# Mutating a helical minibinder against RNA polymerase subunit Rpo7

The starting design was a 67-residue minibinder that laid its second and third helices across a surface of strands and loops on Rpo7, a DNA-directed RNA polymerase subunit from Methanobrevibacter. Every structure and binding effect described here was computed, not measured.

Target sequence (possibly a single domain): MTTIEGTVRIPPHRFGEPLEDVAIETLNESYNGQLDKNLGLIVGVTSIEEMGEGVLIMGDGAAYHNVIFNAIFFKPEQQEVVEGEVIDIAEFGAFVRIGPMDGLVHVSQVTDDYINYDPRNASLIAKESKKILTEGDRVRARIVTLSLKGKTVQESKIGLTMRQPNLGKFEWIEKEKAKALEKKMAKVE

Starting binder: MSLADFSPEHKRRIRRIIRRLRHRKRDSRRYAEYAQVFLDDIEDGGEDPAALEWLIFMLEQAEEREE

Predicted structure:
Amino acid sequence: MTTIEGTVRIPPHRFGEPLEDVAIETLNESYNGQLDKNLGLIVGVTSIEEMGEGVLIMGDGAAYHNVIFNAIFFKPEQQEVVEGEVIDIAEFGAFVRIGPMDGLVHVSQVTDDYINYDPRNASLIAKESKKILTEGDRVRARIVTLSLKGKTVQESKIGLTMRQPNLGKFEWIEKEKAKALEKKMAKVE
Amino acid sequence: MSLADFSPEHKRRIRRIIRRLRHRKRDSRRYAEYAQVFLDDIEDGGEDPAALEWLIFMLEQAEEREE
Repeated sequence: MTTIEGTVRIPPHRFGEPLEDVAIETLNESYNGQLDKNLGLIVGVTSIEEMGEGVLIMGDGAAYHNVIFNAIFFKPEQQEVVEGEVIDIAEFGAFVRIGPMDGLVHVSQVTDDYINYDPRNASLIAKESKKILTEGDRVRARIVTLSLKGKTVQESKIGLTMRQPNLGKFEWIEKEKAKALEKKMAKVE
Repeated sequence: MSLADFSPEHKRRIRRIIRRLRHRKRDSRRYAEYAQVFLDDIEDGGEDPAALEWLIFMLEQAEEREE
């Protein structure tokens, strides 16, 4: 959560409403979904710390207030481990929703096995291990690279990998943990 | 193929593939946009093996389809 100073415009037809509620709503409409290269994506304005006196501007009729407000930010970083849900399957990989943003797990980065795309079932299927990845699956991935140069979330690109230990579909991760424990218990004699 | 084996010729071939994909359907255009981000990372000195694997896979797939 970060504290921000700004200006909010309150139009005359809303003067009868609680000003703090109007200000929060207006700030959310102005800032939500905007991408800042330093702070990341503004997810929501949560509260107002201070609200100055209104200044009326001739010809406009609106009141302008200086405000200090709190907002929540989401900033993905390179090499960060993230968790999300598969929202789409394409021939070239899986799109994963990570918080308010999307990333792509390329087909070469899903697992160490050869991957077949099944368009009938909209799934990626590992040939030898028979692992299946499909829409709705929960996954853990690492950010390989990203571009946050646009002004909107749709212009951002996040590249992901699941092809490392402790990454992948959650059920795959749990199965690997179970296998490793069995090997350790078998060697304790 | 290692990063040391990733030649200027490989980069030129990837750029041609990206250009062709941008002129196709929406999924191909999305793929091309992500591939460009990975190529830019490598050209800026990135060393992540996963980024290189992506680009190599793209080259290998293009060669198979040309046959």

On binder helix 2, Tyr31 sat against the target's Phe92 and His106, Tyr34 against its Phe95, Leu104, Lys157 and Ile158, and Phe38 against its Val144, Thr145 and Gly159. Binder Asp48, in the following loop, paired with target Arg142. From helix 3, Trp54 and Phe57 both reached target His106.

## Trial 1: F57M

The F57M variant was predicted to bind less strongly than the running best, here the starting design. Binder Phe57 had rested on target His106, Val107 and Ser108, whereas the flexible methionine met His106 and Gln109. The pose shifted, and although binder Asp41 gained a hydrogen bond to target Ser147, binder Glu33 lost its salt bridge to target Lys157. The cost may have come from that wider rearrangement.

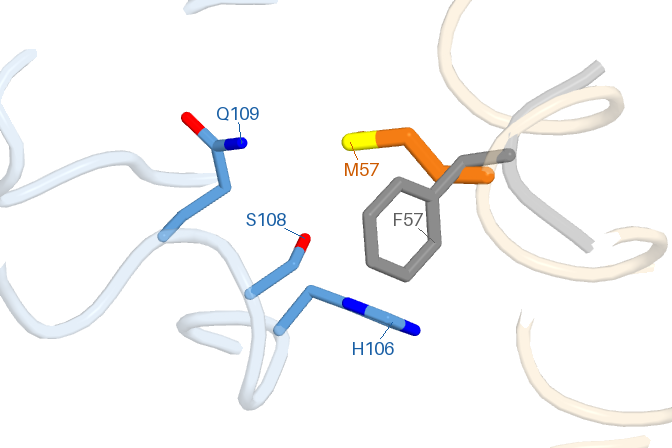
F57M near target His106, Ser108 and Gln109, with the old binder laid onto the new pose; close-ups show the old side chain gray, the new one orange and target residues blue. Here and below, any dashes link polar atoms that lie close in one sampled model; the description keeps to bonds found in a majority of the models.

## Trial 2: E53Y

Incorporating E53Y reduced the predicted affinity. On binder helix 3, Glu53 had made a hydrogen bond to target Gln109 and a salt bridge with target Arg163. Tyrosine only grazed the target's Ser108 and Gln109, so a neutral ring seemed a poor trade for a charge pair.

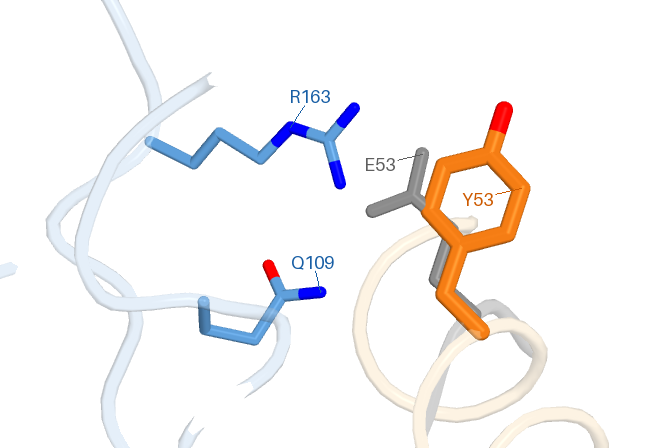
E53Y with target Gln109 and Arg163.

## Trial 3: F57L

One would expect the F57L variant to bind more weakly than the running best. Leucine kept the contact with target Ser108 but lost His106 and Val107. Its branched shape may have fitted this spot less well than the flat ring did.

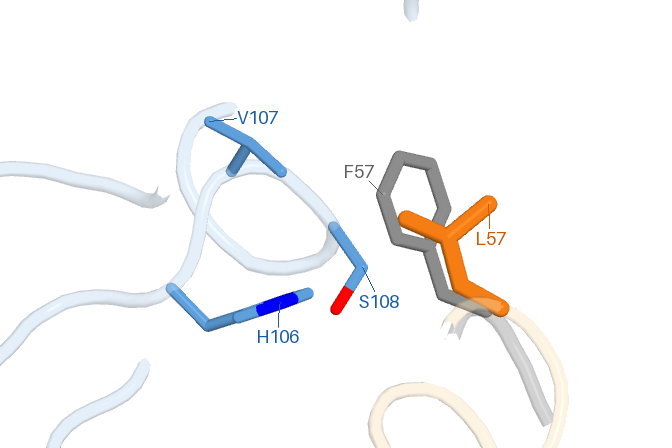
F57L with target His106, Val107 and Ser108.

## Trial 4: A50L

For A50L, computed binding was weaker than for the running best. Binder Ala50, early in helix 3, had nestled against target Val144 and Thr161. Leucine kept both and added Gln109, but binder Phe38 came off target Val144 and binder Asp41 off target Thr145. The extra bulk probably nudged helix 2 away from that strand.

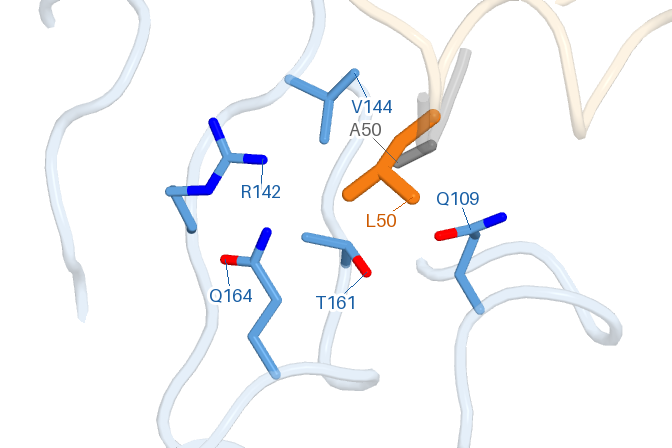
A50L among target Gln109, Arg142, Val144, Thr161 and Gln164.

## Trial 5: Y34H

Introducing Y34H lowered the modelled affinity. Histidine at this helix 2 position still touched target Leu104, Lys157 and Ile158, but no longer Phe95. A smaller, more polar ring likely covered this largely hydrophobic patch less well.

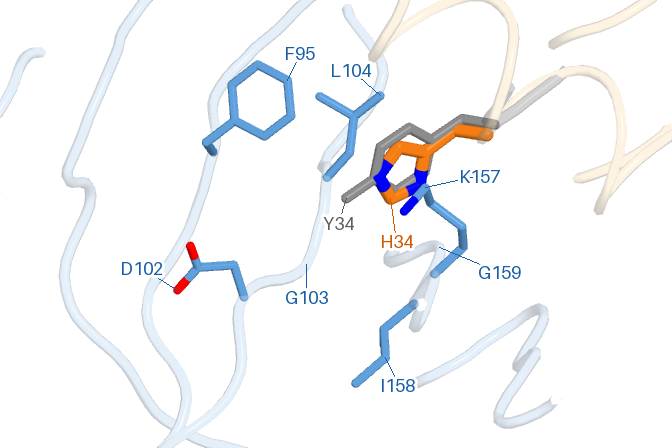
Y34H with target Phe95, Leu104, Lys157 and Ile158.

## Trial 6: D48V

The D48V variant would be expected to bind far more weakly than the running best. The binder's loop aspartate had hydrogen-bonded to target Gln79, paired with Arg142 and leaned on Val144. With valine, the binder could not be placed reliably. Valine can make neither polar interaction, and it may also have disturbed the turn between the helices.

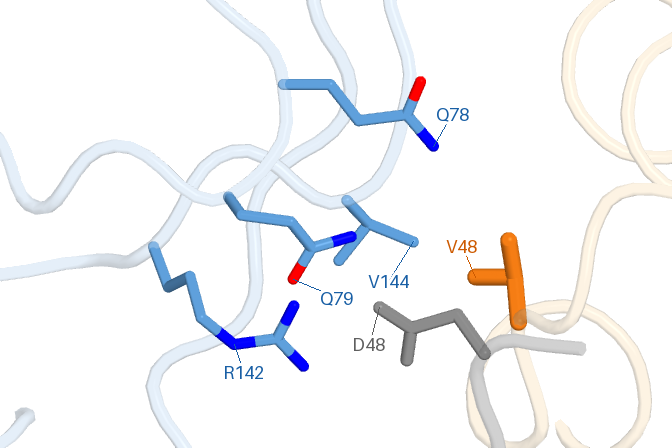
D48V laid onto the earlier pose, near target Gln78, Gln79, Arg142 and Val144.

## Trial 7: S28Q

The S28Q variant was predicted to bind more strongly than the running best, and took its place. Neither serine nor glutamine at this helix 2 position touched the target consistently, though binder Asp41 gained a hydrogen bond to target Gln78. Glutamine favors helices more than serine does, so it may have steadied helix 2. Later trials all carried S28Q.

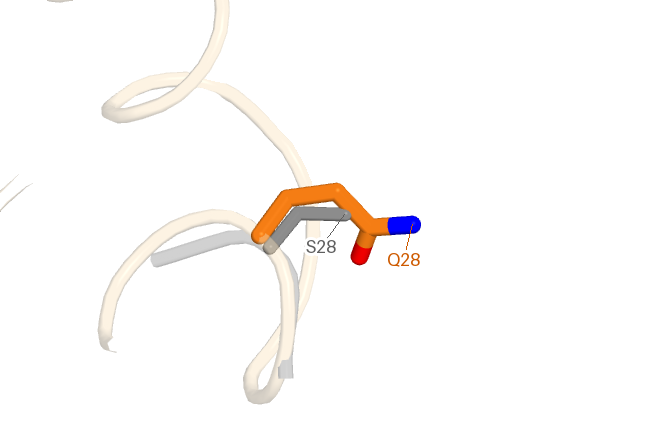
S28Q, with no target residue close enough to draw.

## Trial 8: D27Y

Adding D27Y reduced the computed affinity. Binder Asp27, on helix 2, had lain against the target's loop residue Phe92, and tyrosine did the same. Offering that ring an aromatic partner brought no new contact, and the contacts left the decline unexplained.

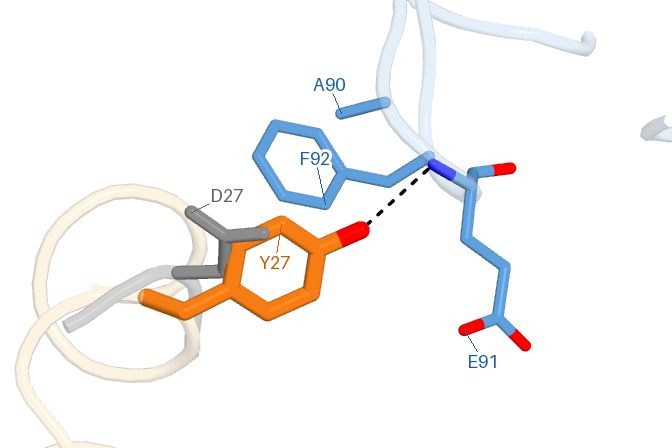
D27Y with target Ala90, Glu91 and Phe92.

## Trial 9: E66A

One would expect E66A to loosen binding relative to the running best. Position 66, at the far end of binder helix 3, had no lasting target contact with either side chain. Binder Val37 slipped off target Thr145, but any link to so distant a mutation was unclear.

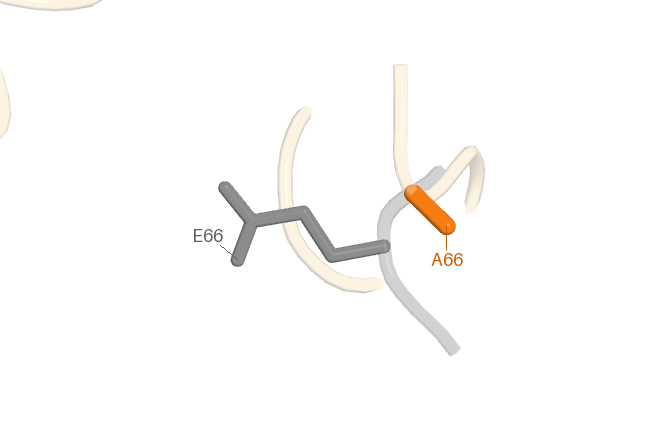
E66A, with no target residue within drawing range.

## Trial 10: F38E

Predicted binding for F38E was much weaker than for the running best. Binder Phe38 had covered target Val144, Thr145 and Gly159, where the absence of a glycine side chain leaves room for a ring. The glutamate variant found no dependable binding position, plausibly because burying a charge on this uncharged patch is costly.

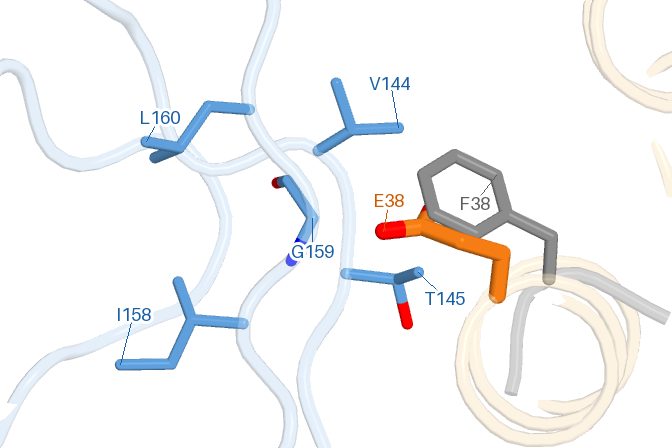
F38E laid onto the earlier pose, over target Val144, Thr145, Ile158, Gly159 and Leu160.

## Trial 11: Y31W

Incorporating Y31W sharply reduced the predicted affinity. Binder Tyr31 had touched target Phe92 and His106 while hydrogen-bonding to the histidine. With tryptophan, the placement of the binder became uncertain. The larger ring lacks tyrosine's hydroxyl, so aromatic character alone was apparently not enough.

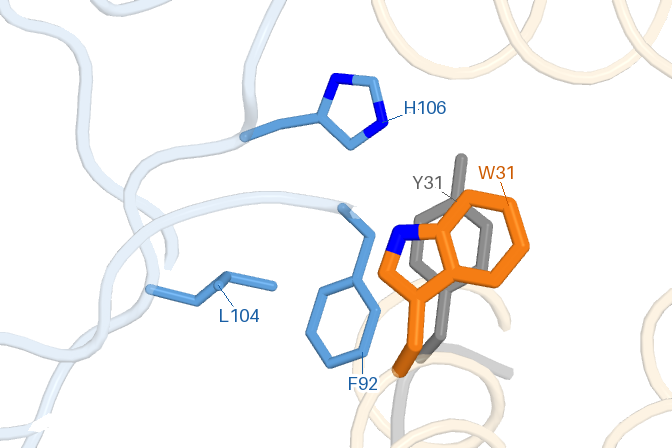
Y31W with target Phe92, Leu104 and His106.

## Trial 12: D41L

The D41L variant would be expected to bind much less tightly than the running best. Late in binder helix 2, Asp41 had rested on target Thr145 and hydrogen-bonded to target Gln78. Leucine gave no trustworthy pose. Its side chain is similar in shape but cannot hydrogen-bond, which suggested a need for polarity here.

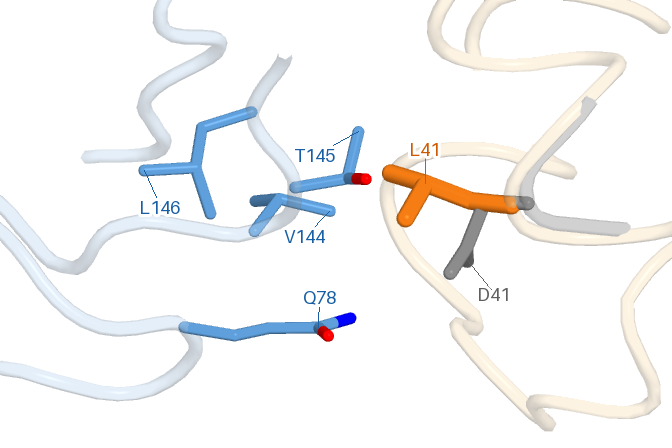
D41L laid onto the earlier pose, beside target Gln78, Val144, Thr145 and Leu146.

## Trial 13: D41N

The D41N variant was modelled as binding less strongly than the running best. Asparagine stayed on target Thr145 but lost the hydrogen bond to Gln78. The drop was milder than with leucine, suggesting that a neutral polar group could only partly stand in for the carboxylate.

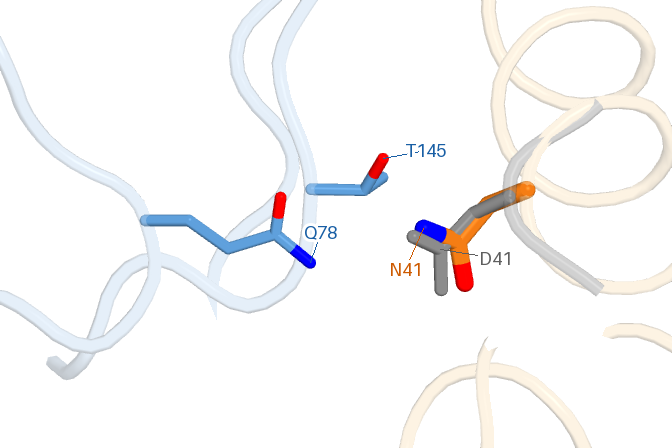
D41N with target Gln78 and Thr145.

## Trial 14: D27L

Introducing D27L lowered the expected affinity. Like aspartate and tyrosine before it, leucine lay against target Phe92. The contacts again offered no explanation, but neither hydrophobic replacement had helped at this binder position.

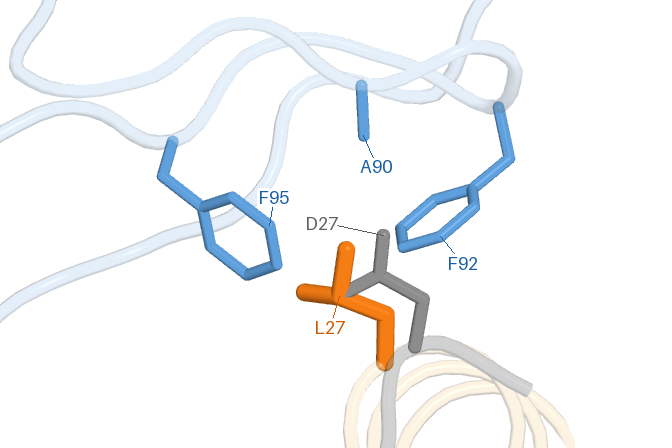
D27L with target Ala90, Phe92 and Phe95.

## Trial 15: Y34H with S28Q in place

One would expect Y34H on this background to bind far more weakly than the running best. Histidine again kept target Leu104, Lys157 and Ile158 while losing Phe95. This time binder Val37 also left target Leu146, and binder Asp27 came close to the similarly charged target Asp88. These knock-on changes may have deepened the loss.

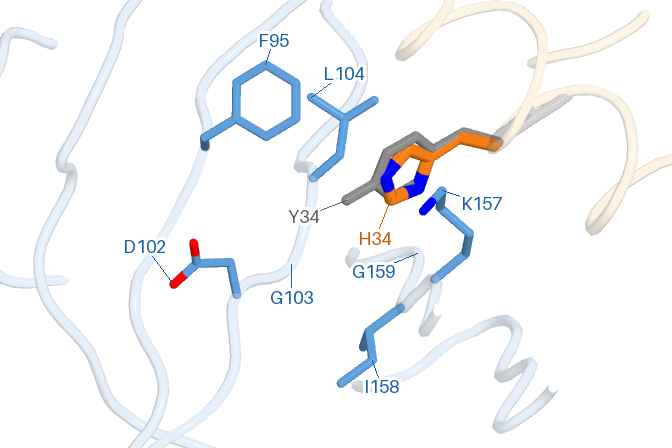
Y34H in the S28Q design, with target Phe95, Leu104, Lys157 and Ile158.

## Trial 16: A51M

Computed binding for A51M was stronger than for the running best, and the mutation was kept. On binder helix 3, Ala51 had just brushed target Val144, and methionine made similarly light contact with Thr145 and Leu146.

The larger change was a shift in pose. Salt bridges formed between binder Arg30 and target Asp102 and between binder Asp41 and target Lys149, and binder Phe38 reached target Lys157. Some packing was lost, including binder Tyr34 on target Phe95. Methionine probably helped by reseating the helices rather than through its own contacts.

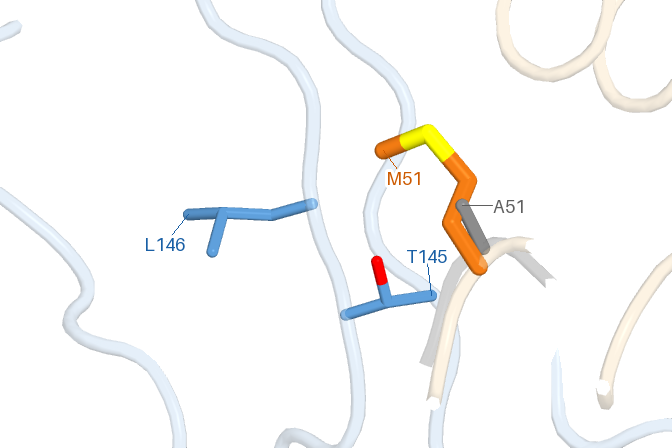
A51M near target Thr145 and Leu146, with the old binder laid onto the new pose.

## Trial 17: F57A

Incorporating F57A boosted the predicted affinity, and this variant became the running best. In the shifted pose, binder Phe57 had pressed on target His106 and Gln109, while alanine merely skimmed His106 and Ser108.

Less contact did not explain the gain by itself. Perhaps the ring had become an awkward fit after A51M. Methionine and leucine had been tried only in the starting design, so side-chain size and background could not be separated.

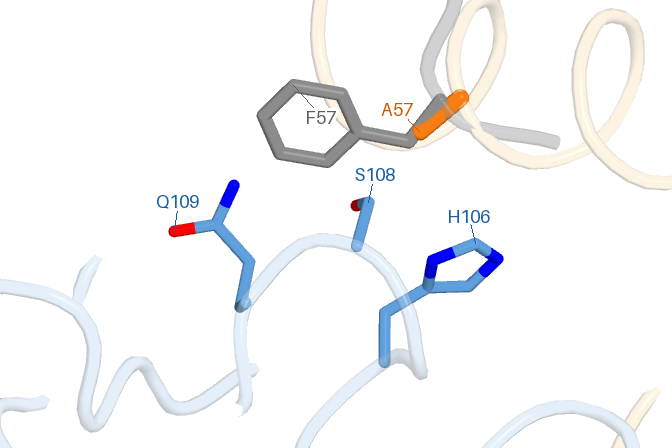
F57A with target His106, Ser108 and Gln109.

## Trial 18: Y31R

The Y31R variant would be expected to bind far less tightly than the running best. Arginine still reached target Phe92, but lost both the packing and the hydrogen bond with His106. Binder Arg30 switched from target Asp102 to Asp88, and binder Asp27 left target Phe92 and Phe95. Together with the tryptophan result, this suggested that the site suited tyrosine's particular combination of ring and hydroxyl.

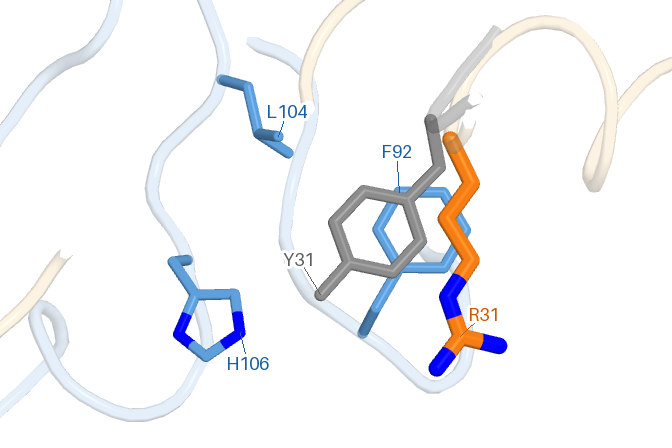
Y31R with target Phe92, Leu104 and His106.

## The resulting design

The best design combined S28Q, A51M and F57A. It was predicted to bind far more strongly than the start, with a confidently modelled interface.

Final binder: MSLADFSPEHKRRIRRIIRRLRHRKRDQRRYAEYAQVFLDDIEDGGEDPAMLEWLIAMLEQAEEREE

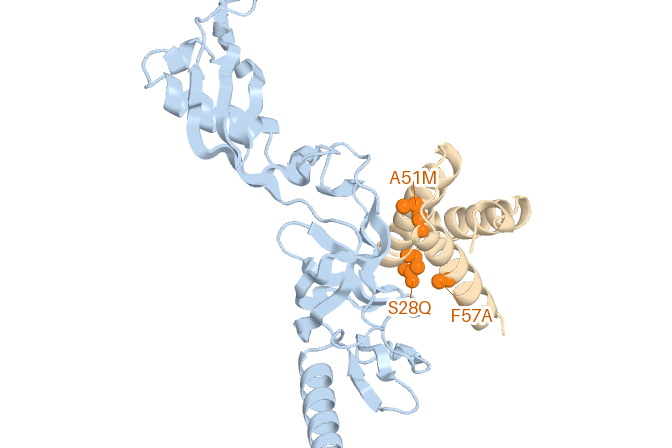
The final complex, with the target pale blue, the binder pale orange and the mutated side chains as orange spheres.

## What Rpo7 wants from a binder

The predictions favored an aromatic core on binder helix 2. Tyr31 supplied a ring for target Phe92 and a hydrogen bond for His106. Tyr34 covered target Leu104, Lys157 and Ile158, and in the final model also hydrogen-bonded to the Leu104 backbone. Phe38 lay along the target strand from Thr145 to Ser147.

Around that core, the predictions favored aspartate at binder positions 41 and 48. Asp41 ended up with target Ser147 and Lys149, and Asp48 with target Gln78 and Thr145. Binder Arg30, Glu33, Asp44 and Arg65 made further salt bridges, though none was mutated. Gln28 and Met51 seemed to help indirectly, and a small residue was favored at 57 once both were present.

The changes most disfavored were nonpolar side chains at binder positions 41 and 48, a negative charge at 38, tryptophan or arginine at 31, and histidine at 34. Hydrophobic replacements at 27 and 53 and extra bulk at 50 also weakened predicted binding.